# Side-chain swaps in a minibinder against apolipoprotein M

The target is apolipoprotein M from Salmoninae.

Target sequence: MYLGKWYFIAAAGVKESDVQMFRQMDSTVFHLNETSKKTLLLTGAMRMGVHCIMKNWTYTIQSGKDDLTSEGRPELQTLVWSGEWLNCTQCILLQEIERHLDPLETHDTLNRFMLYARDSALLDNKVVKAFQTQTACKNMDRFVHLPQEKELCKLENKV

Starting binder: MIKKQSFPFKIVSDDGKKPLDDEEEREEIAEFLAMFMAFEFPKVVDVKESQEGNFITVTVTYKASN

Structure prediction before any mutation:
């Protein structure tokens, strides 16, 4: 199971708006915990300048354990991928896909990958390069690598 | 169909200042969070932000389904 602490490393998306918000974030950490059977709580602490932005997400595990539905965003599918296709056993990826609400509007849907690692400091840059290259092959050429230069926010702040 | 959702964000500062005391900083954070949430929806009709204590809540009104 993909529970526990994860550091947010990089993101890639089809259009700039899929990743633009991540460009202002620095050291960012998440904790994924099972709060009840098939319910996950993702607690995030995102560094932005001298501020920490805290937010919680709640997911329901669907069939297959790697298919999540986000509370409050029923059109959003979140898929969990292992890091094996990047040769990174300490990595996972989340893919967020939004289904088109209007079949005539084919150009404006969320589709992005987000790369996470267990180790904040020692991730091989080759893994990040592979992520960028392979997501670009999926038409996801809008890429963000978070700098990770500023002090981490504390995850255990009450929200 | 028109739907409305609210997303709370807790803001904490490391420098010992209360994170939302500086009006300029508060507005910059609120505008960023509003943009952040607006880009997550395909047909945004309206985006509003409000503040209570250490929280900025972004409320998105959007067209969904059909």
């Amino acid at each position: 199971m993909y529970l526990g602490k994860w550091y947010f490393i990089a993101a890639a998306g089809v259009k700039e708006s899929d990743v633009q918000m991540f460009r202002q974030m620095d050291s960012t950490v998440f904790h994924l915990n099972e709060t009840s059977k098939k319910t996950l709580l993702l607690t995030g602490a995102m560094r932005m300048g001298v501020h920490c932005i805290m937010k919680n997400w709640t997911y329901t595990i669907q069939s297959g354990k790697d298919d999540l539905t986000s509370e409050g965003r029923p059109e959003l599918q979140t898929l969990v991928w292992s890091g094996e296709w990047l040769n990174c056993t300490q990595c996972i990826l989340l893919q967020e896909i939004e289904r088109h609400l209007d079949p005539l509007e084919t150009h404006d849907t969320l589709n992005r990958f987000m790369l996470y690692a267990r180790d904040s400091a020692l991730l091989d840059n080759k893994v990040v390069k592979a992520f960028q290259t392979q997501t670009a092959c999926k038409n996801m050429d809008r890429f963000v690598h978070l700098p990770q230069e500023k002090e981490l926010c504390k995850l255990e702040n009450k929200v | 169909m028109i739907k409305k959702q609210s997303f709370p964000f807790k803001i904490v500062s490391d420098d010992g200042k209360k994170p939302l005391d500086d009006e300029e900083e508060r507005e910059e954070i609120a505008e960023f969070l509003a943009m952040f949430m607006a880009f997550e929806f395909p047909k945004v009709v309206d985006v509003k932000e409000s503040q209570e204590g250490n929280f900025i809540t972004v409320t998105v009104t959007y067209k969904a389904s059909n």

All structures and outcomes here come from computed predictions, not from measurements.

## 1. Lys3Arg + Ile11Val + Gln51Trp

Introduced into the binder, these swaps improve predicted affinity, so this variant becomes the baseline, the best design so far. Arg3 brushes the target's Pro74, where lysine had no steady contact. Val11, in the first strand, keeps the target's Ile53 but lets go of its His51. Binder position 51 makes no lasting contact either way. No single swap can take the credit.

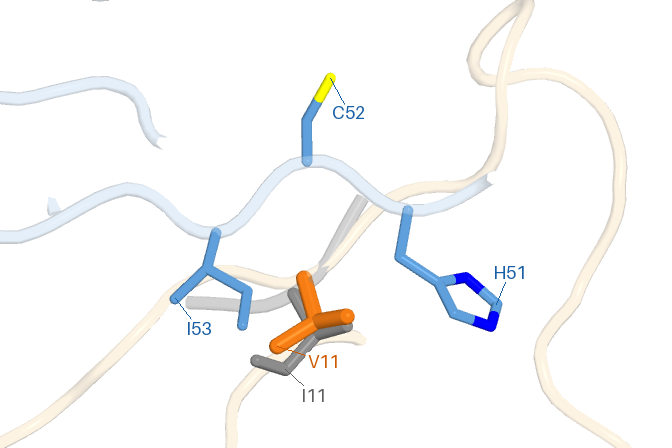
Ile11Val beside target His51, Cys52 and Ile53, with the old side chain gray, the new one orange and target residues blue. These views use one predicted model apiece and draw its polar contacts as dashes; only those that persist from model to model count as bonds in the text.

## 2. Ser65Pro

With Ser65Pro in place, predicted binding is about the same as for the baseline, which stays. Serine and proline both rest against the target's Leu101, so this loop position seems to accept either.

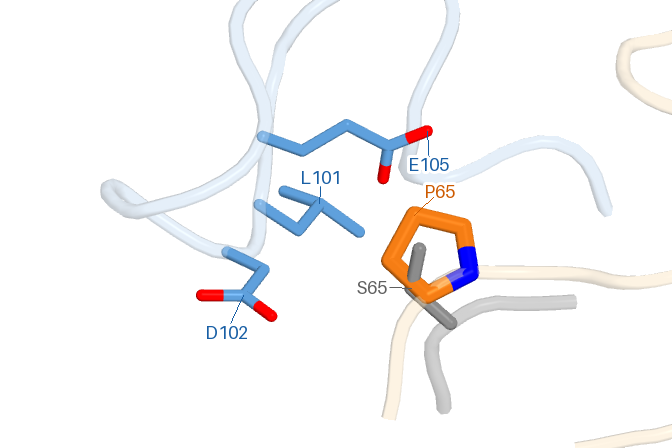
Ser65Pro near target Leu101, Asp102 and Glu105.

## 3. Lys10Tyr

The outcome of Lys10Tyr is a predicted gain in binding, and the swap is kept. Both residues hydrogen-bond backbone to backbone with the target's Met54 and lie against it. Tyrosine gives up a salt bridge to the target's Glu156 and meets its Lys158 instead. A broad ring may cover the methionine and the lysine's hydrocarbon stem better than a flexible, charged chain does.

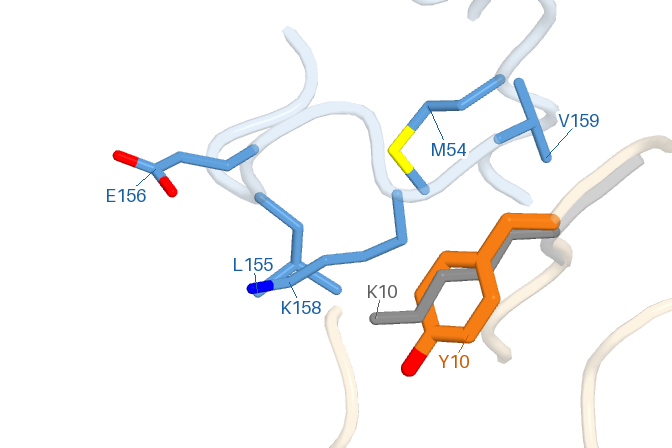
Lys10Tyr with target Met54, Glu156 and Lys158.

## 4. Val12Thr + Ser13Lys + Phe39Tyr + Ser65Pro

Together, these swaps raise predicted affinity, and all are carried forward. Thr12 keeps the backbone hydrogen bond to the target's Cys52, while Lys13 settles against target Val50 and His51, which serine only grazed. In the binder's helix, Tyr39 retains target Ser17, Gln20 and Met21 and adds a hydrogen bond to Gln20. Pro65 sits closer against target Glu75 and Leu101. It made no difference alone earlier, so the other swaps may matter more.

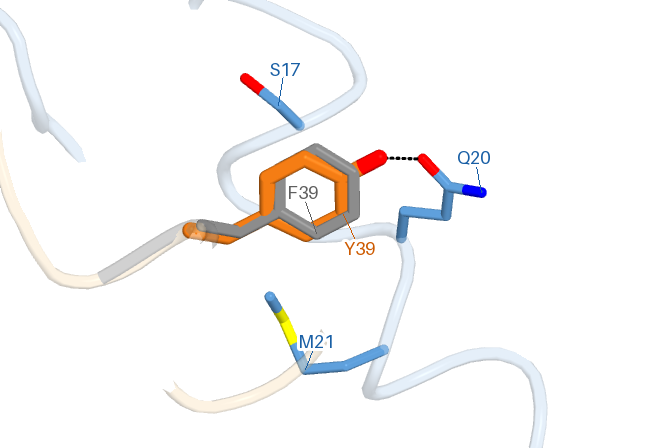
Phe39Tyr with target Ser17, Gln20 and Met21.

## 5. Glu25Met + Phe36Leu + Lys43Glu

With these swaps in place, predicted binding is much weaker, and the baseline stands. Met25 in the binder still touches the target's His51 but loses glutamate's hydrogen bond to it. Leu36 offers target Met21 a smaller surface, and the binder's Phe32 loses that methionine too. Glu43 reverses a charge in a loop that hardly reaches the target. Any of these could contribute.

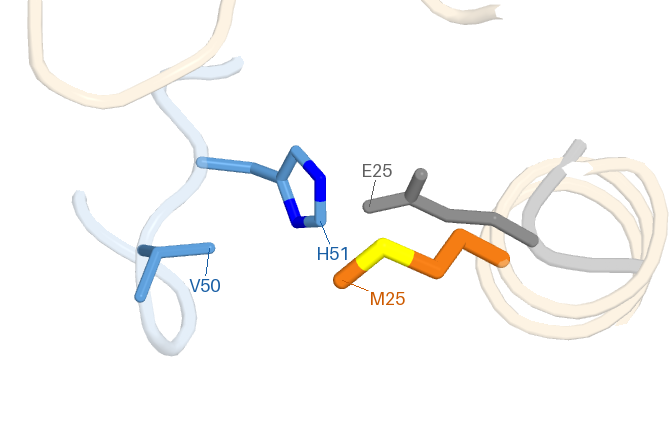
Glu25Met beside target Val50 and His51.

## 6. Phe41Tyr

Phe41Tyr brings no real change in predicted binding and is not kept. Either ring lies against the target's Arg73 from this loop, and the added hydroxyl finds no evident partner.

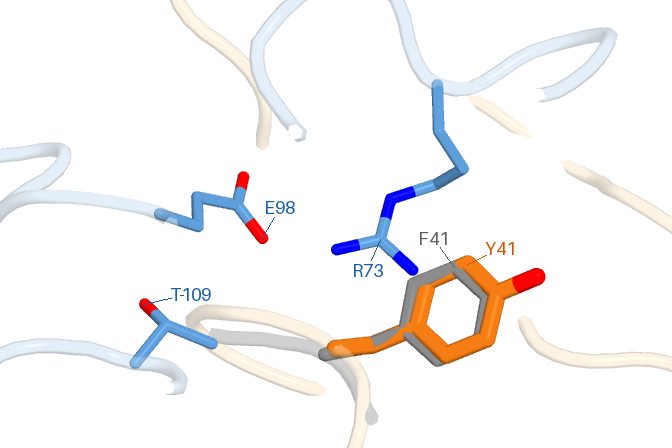
Phe41Tyr with target Arg73, Glu98 and Thr109.

## 7. Phe9Trp + Val11Arg + Leu33Val + Pro65Ala

This combination badly compromises predicted affinity and is dropped. Trp9 keeps target Ile53 and Lys55 and reaches Met46 as well, but Arg11 and Val33 now only skim Ile53. Ala65 holds target Leu101 and loses Glu75. One plausible cause is poorer hydrophobic cover for Ile53, with one binder neighbor now charged and another shortened.

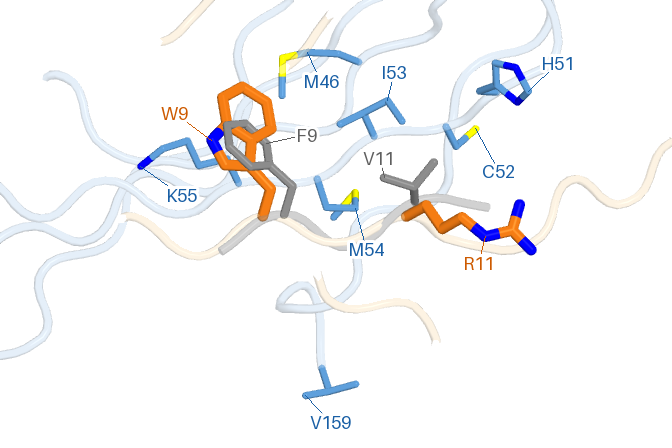
Phe9Trp and Val11Arg around target Met46, Ile53 and Lys55.

## 8. Phe7Gln + Thr12Ala + Asp15Gln

With this set in place, modelled binding is about level with the baseline, which is retained. Gln7 adds a hydrogen bond to the target's Lys55. Ala12 keeps the bond to target Cys52, as it runs through the backbone. Gln15 gives up a salt bridge to target Arg47, but sheds the like charge near Glu151 and gains a backbone hydrogen bond to Lys154. These gains and losses may cancel.

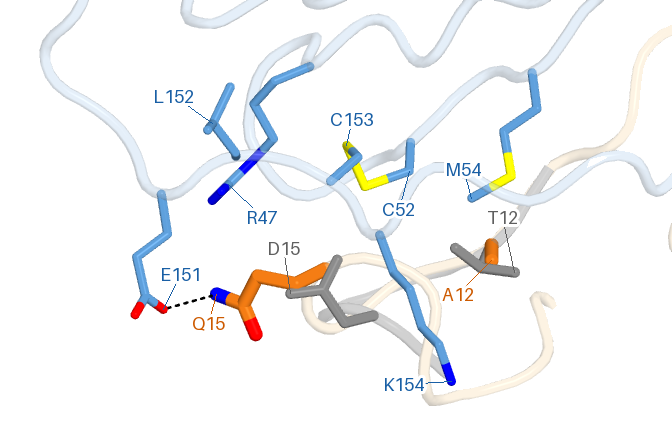
Asp15Gln and Thr12Ala with target Arg47, Cys52, Glu151 and Lys154.

## 9. Phe7Asn

The outcome of Phe7Asn is a gain in predicted binding, giving a new baseline. Phenylalanine lay against the target's Lys55, whereas asparagine hardly reaches it, and the binder's Gln5 also loses target Glu71 and Gly72. The contacts don't explain the gain.

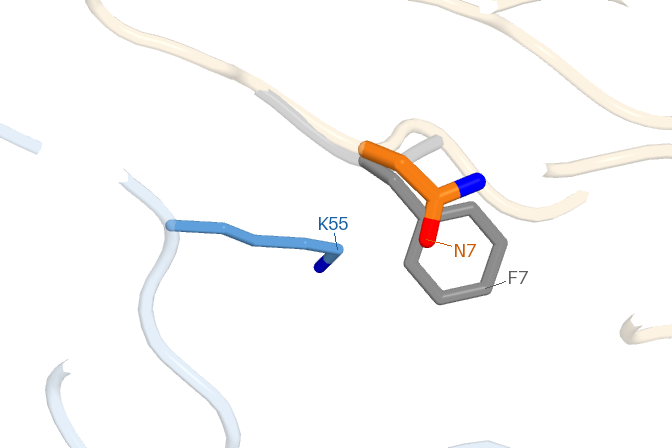
Phe7Asn next to target Lys55.

## 10. Tyr10Phe + Leu33Arg + Met35Asp

Introduced together, these swaps sharply reduce predicted affinity and are discarded. The variant cannot be placed reliably on the target, so only the old contacts are informative. Tyr10 covered target Met54 and Lys158, Leu33 met Ile53, and Met35 had no stable partner. Putting arginine against hydrophobic Ile53 is a reasonable suspect, though it is not tested alone.

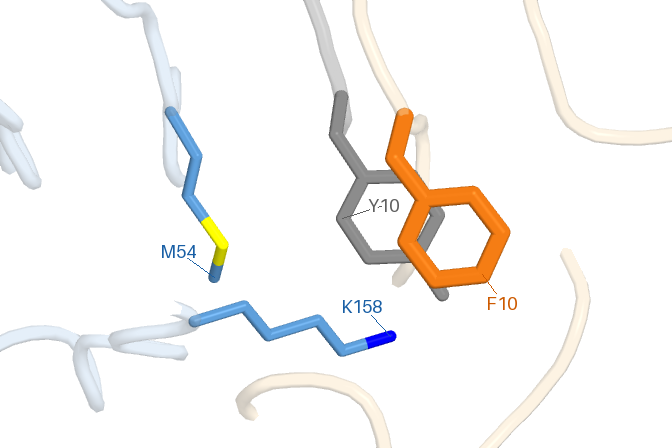
Tyr10Phe with target Met54 and Lys158.

## 11. Phe32Leu + Tyr39Phe + Lys43Arg

With these swaps in place, predicted binding is stronger, and the variant becomes the baseline. Leu32 keeps the target's Met48 and releases Gln24, while the binder's Phe36 gains target Met46 and Met48. Phe39 loses Ser17 and the hydrogen bond to Gln20, but now nestles against the target helix from Asp18 to Phe22, plus Arg112. Arg43 forms a salt bridge with target Glu98.

The binder's helix seems to seat more snugly. Position 39 has now changed in both directions within improved variants, so neither ring is shown to be superior.

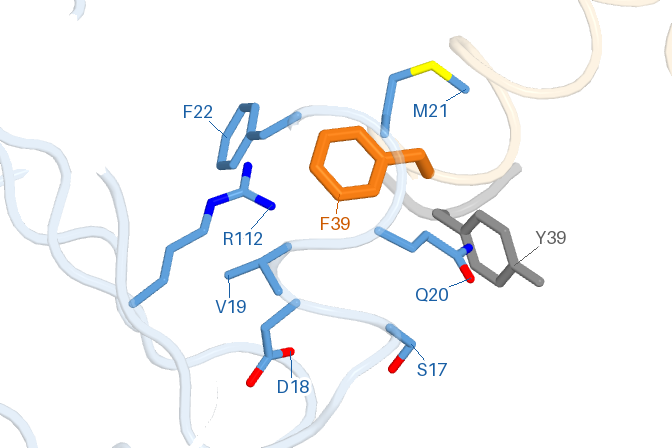
Tyr39Phe with target Ser17 through Phe22 and Arg112.

## 12. Asn7Val

Asn7Val leaves predicted binding essentially unchanged, so asparagine stays. Valine restores packing against the target's Lys55 to no benefit, again suggesting that this contact from position 7 counts for little.

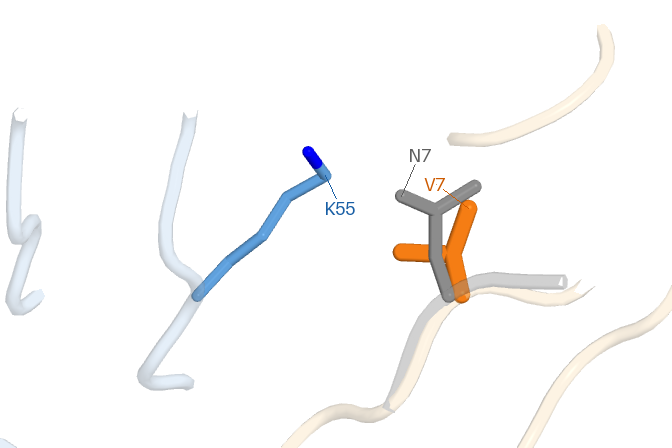
Asn7Val next to target Lys55.

## 13. Glu40Asp

Introduced into the binder, Glu40Asp lowers predicted affinity and is not kept. Glutamate, in the helix, lies against the target's Trp57 and hydrogen-bonds to it. Aspartate keeps the backbone hydrogen bond to target Arg73 and gains a salt bridge to Arg112, but loses Trp57. The charge is the same, so glutamate's extra reach is probably what matters.

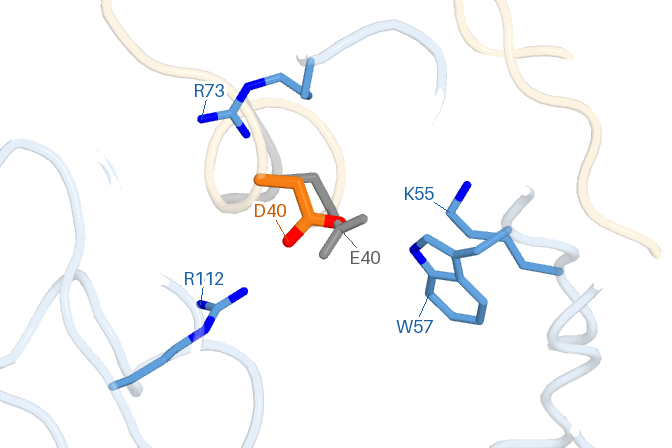
Glu40Asp among target Lys55, Trp57, Arg73 and Arg112.

## 14. Asn7Gln + Leu32Ile + Phe36Pro

With this trio in place, predicted binding is far weaker, and the baseline holds. Gln7 hydrogen-bonds to target Lys55, but Ile32 only grazes Met48. Phe36 spanned target Met21, Met25, Met46, Met48 and Trp57, and proline keeps just Met21. The binder's Phe39 also slips off target Asp18, Val19 and Met21. Proline is the likeliest cause, since it removes the ring and lacks the backbone NH that a helix relies on.

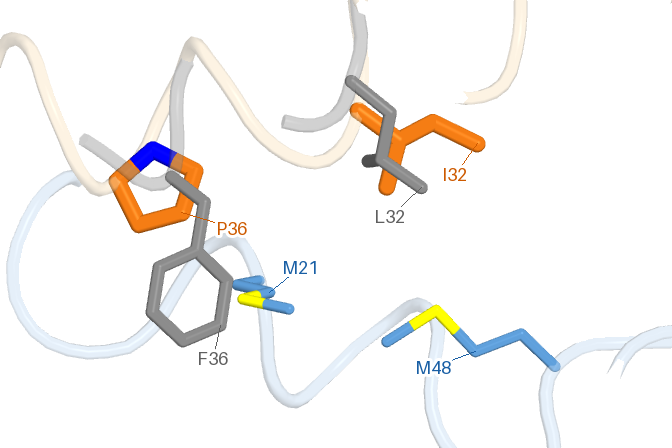
Phe36Pro and Leu32Ile with target Met21 and Met48, the old binder laid onto the new pose.

## 15. Phe9Tyr + Lys13His + Glu25Asp

The outcome of these swaps is a loss of predicted binding, so they are set aside. Tyr9 keeps target Ile53 and Lys55, His13 keeps His51 and adds Val50, and Asp25 still hydrogen-bonds to His51. These local contacts don't account for the loss. Elsewhere, the binder's Phe36 loses target Met25 and Met46, which may reflect a shift of its helix.

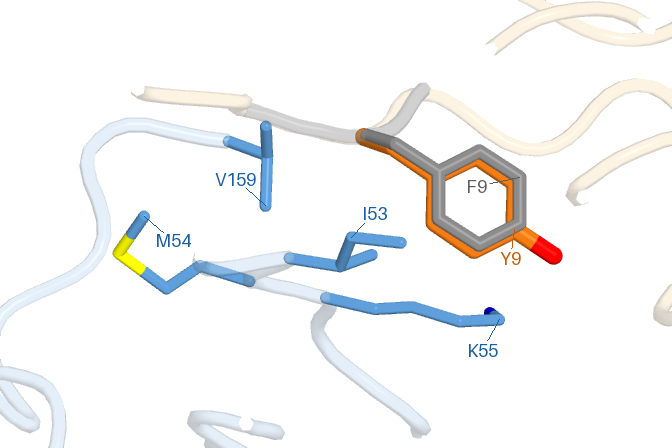
Phe9Tyr with target Ile53, Met54, Lys55 and Val159.

## 16. Phe9Val + Glu25Arg + Phe39Asn

These swaps severely compromise predicted affinity and are not carried forward. Val9 keeps target Lys55 but no longer reaches Ile53, and Arg25 loses His51 altogether. Asn39, small and polar, retains only Met21 from the broad target patch that phenylalanine covered. Each swap removes contact, so the damage may well be shared.

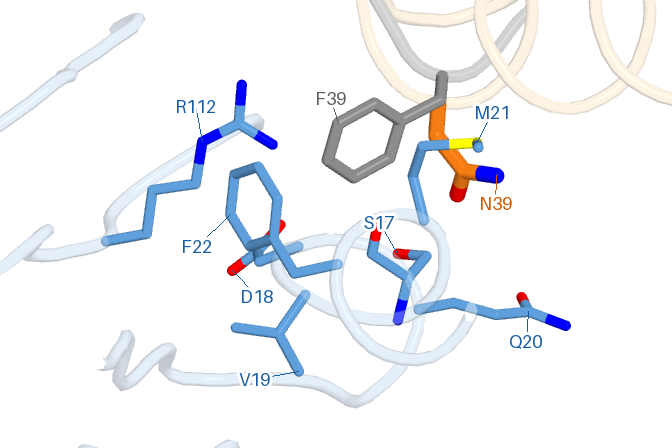
Phe39Asn with target Ser17 through Phe22 and Arg112.

## 17. Phe9Ser + Tyr10Phe + Asp14Trp

With these swaps in place, predicted binding falls far below the baseline, which stays. No dependable binding arrangement emerges. Serine removes the ring that covered target Ile53 and Lys55, and tryptophan adds bulk to a loop that only brushed target Val50. Tyr10Phe has now appeared in both variants that could not be placed, but never alone, so the hydroxyl's role is unresolved.

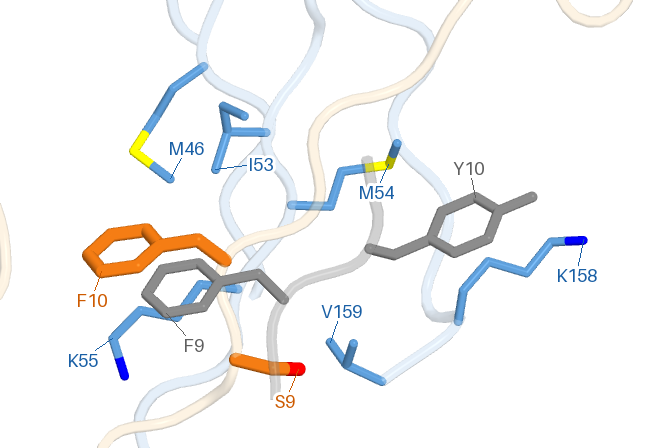
Tyr10Phe and Phe9Ser near target Ile53, Met54, Lys55 and Lys158, the variant laid onto the earlier design's pose.

## 18. Asp15Glu

The outcome of Asp15Glu is no real change in predicted binding, and aspartate stays. The longer side chain still puts a negative charge near the target's Glu151, so any repulsion presumably remains.

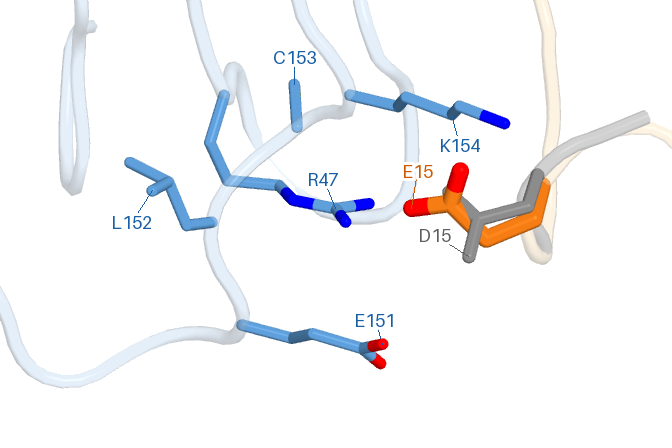
Asp15Glu near target Arg47, Glu151 and Lys154.

## The best design and what this target wants

Variant 11 is the best overall, with a confidently modelled interface and far better predicted binding than the start. It carries Lys3Arg + Phe7Asn + Lys10Tyr + Ile11Val + Val12Thr + Ser13Lys + Phe32Leu + Lys43Arg + Gln51Trp + Ser65Pro.

Final binder: MIRKQSNPFYVTKDDGKKPLDDEEEREEIAELLAMFMAFEFPRVVDVKESWEGNFITVTVTYKAPN

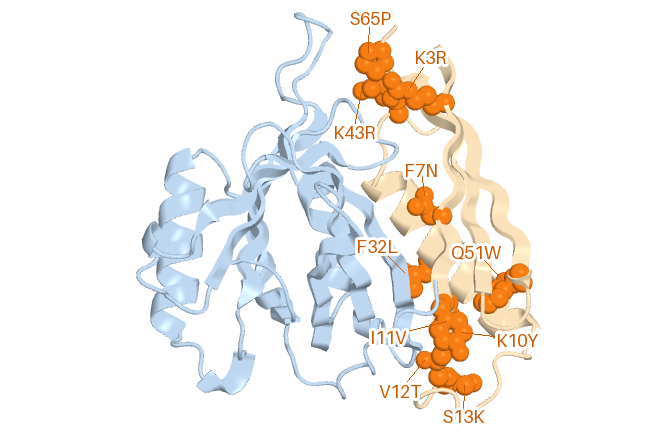
The final complex, with the target pale blue, the binder pale orange and side chains that differ from the start as orange spheres.

The predictions favor a binder strand that pairs with target Cys52 and Met54 through the backbone at positions 12 and 10, with tyrosine preferred over lysine at 10. They also favor hydrophobic cover for target Ile53 from the binder's Phe9, Val11 and Leu33.

In the binder's helix, they favor Phe36 on the target's methionine-rich patch, Leu32 beside it, and an aromatic ring at 39. Glutamate suits position 40, where it reaches target Trp57, and position 25, where it hydrogen-bonds to target His51. Arg3 and Arg43 add salt bridges to target Glu75 and Glu98, though neither is tested alone. Binder positions 15, 41 and 65 tolerate the single swaps tried, and at 7 asparagine or valine is favored over phenylalanine.

The predictions argue against shortening Glu40. With less certainty, because the swaps came in groups, they also disfavor placing charges against target Ile53, shrinking the binder's rings at 9, 36 or 39, and putting proline in its helix.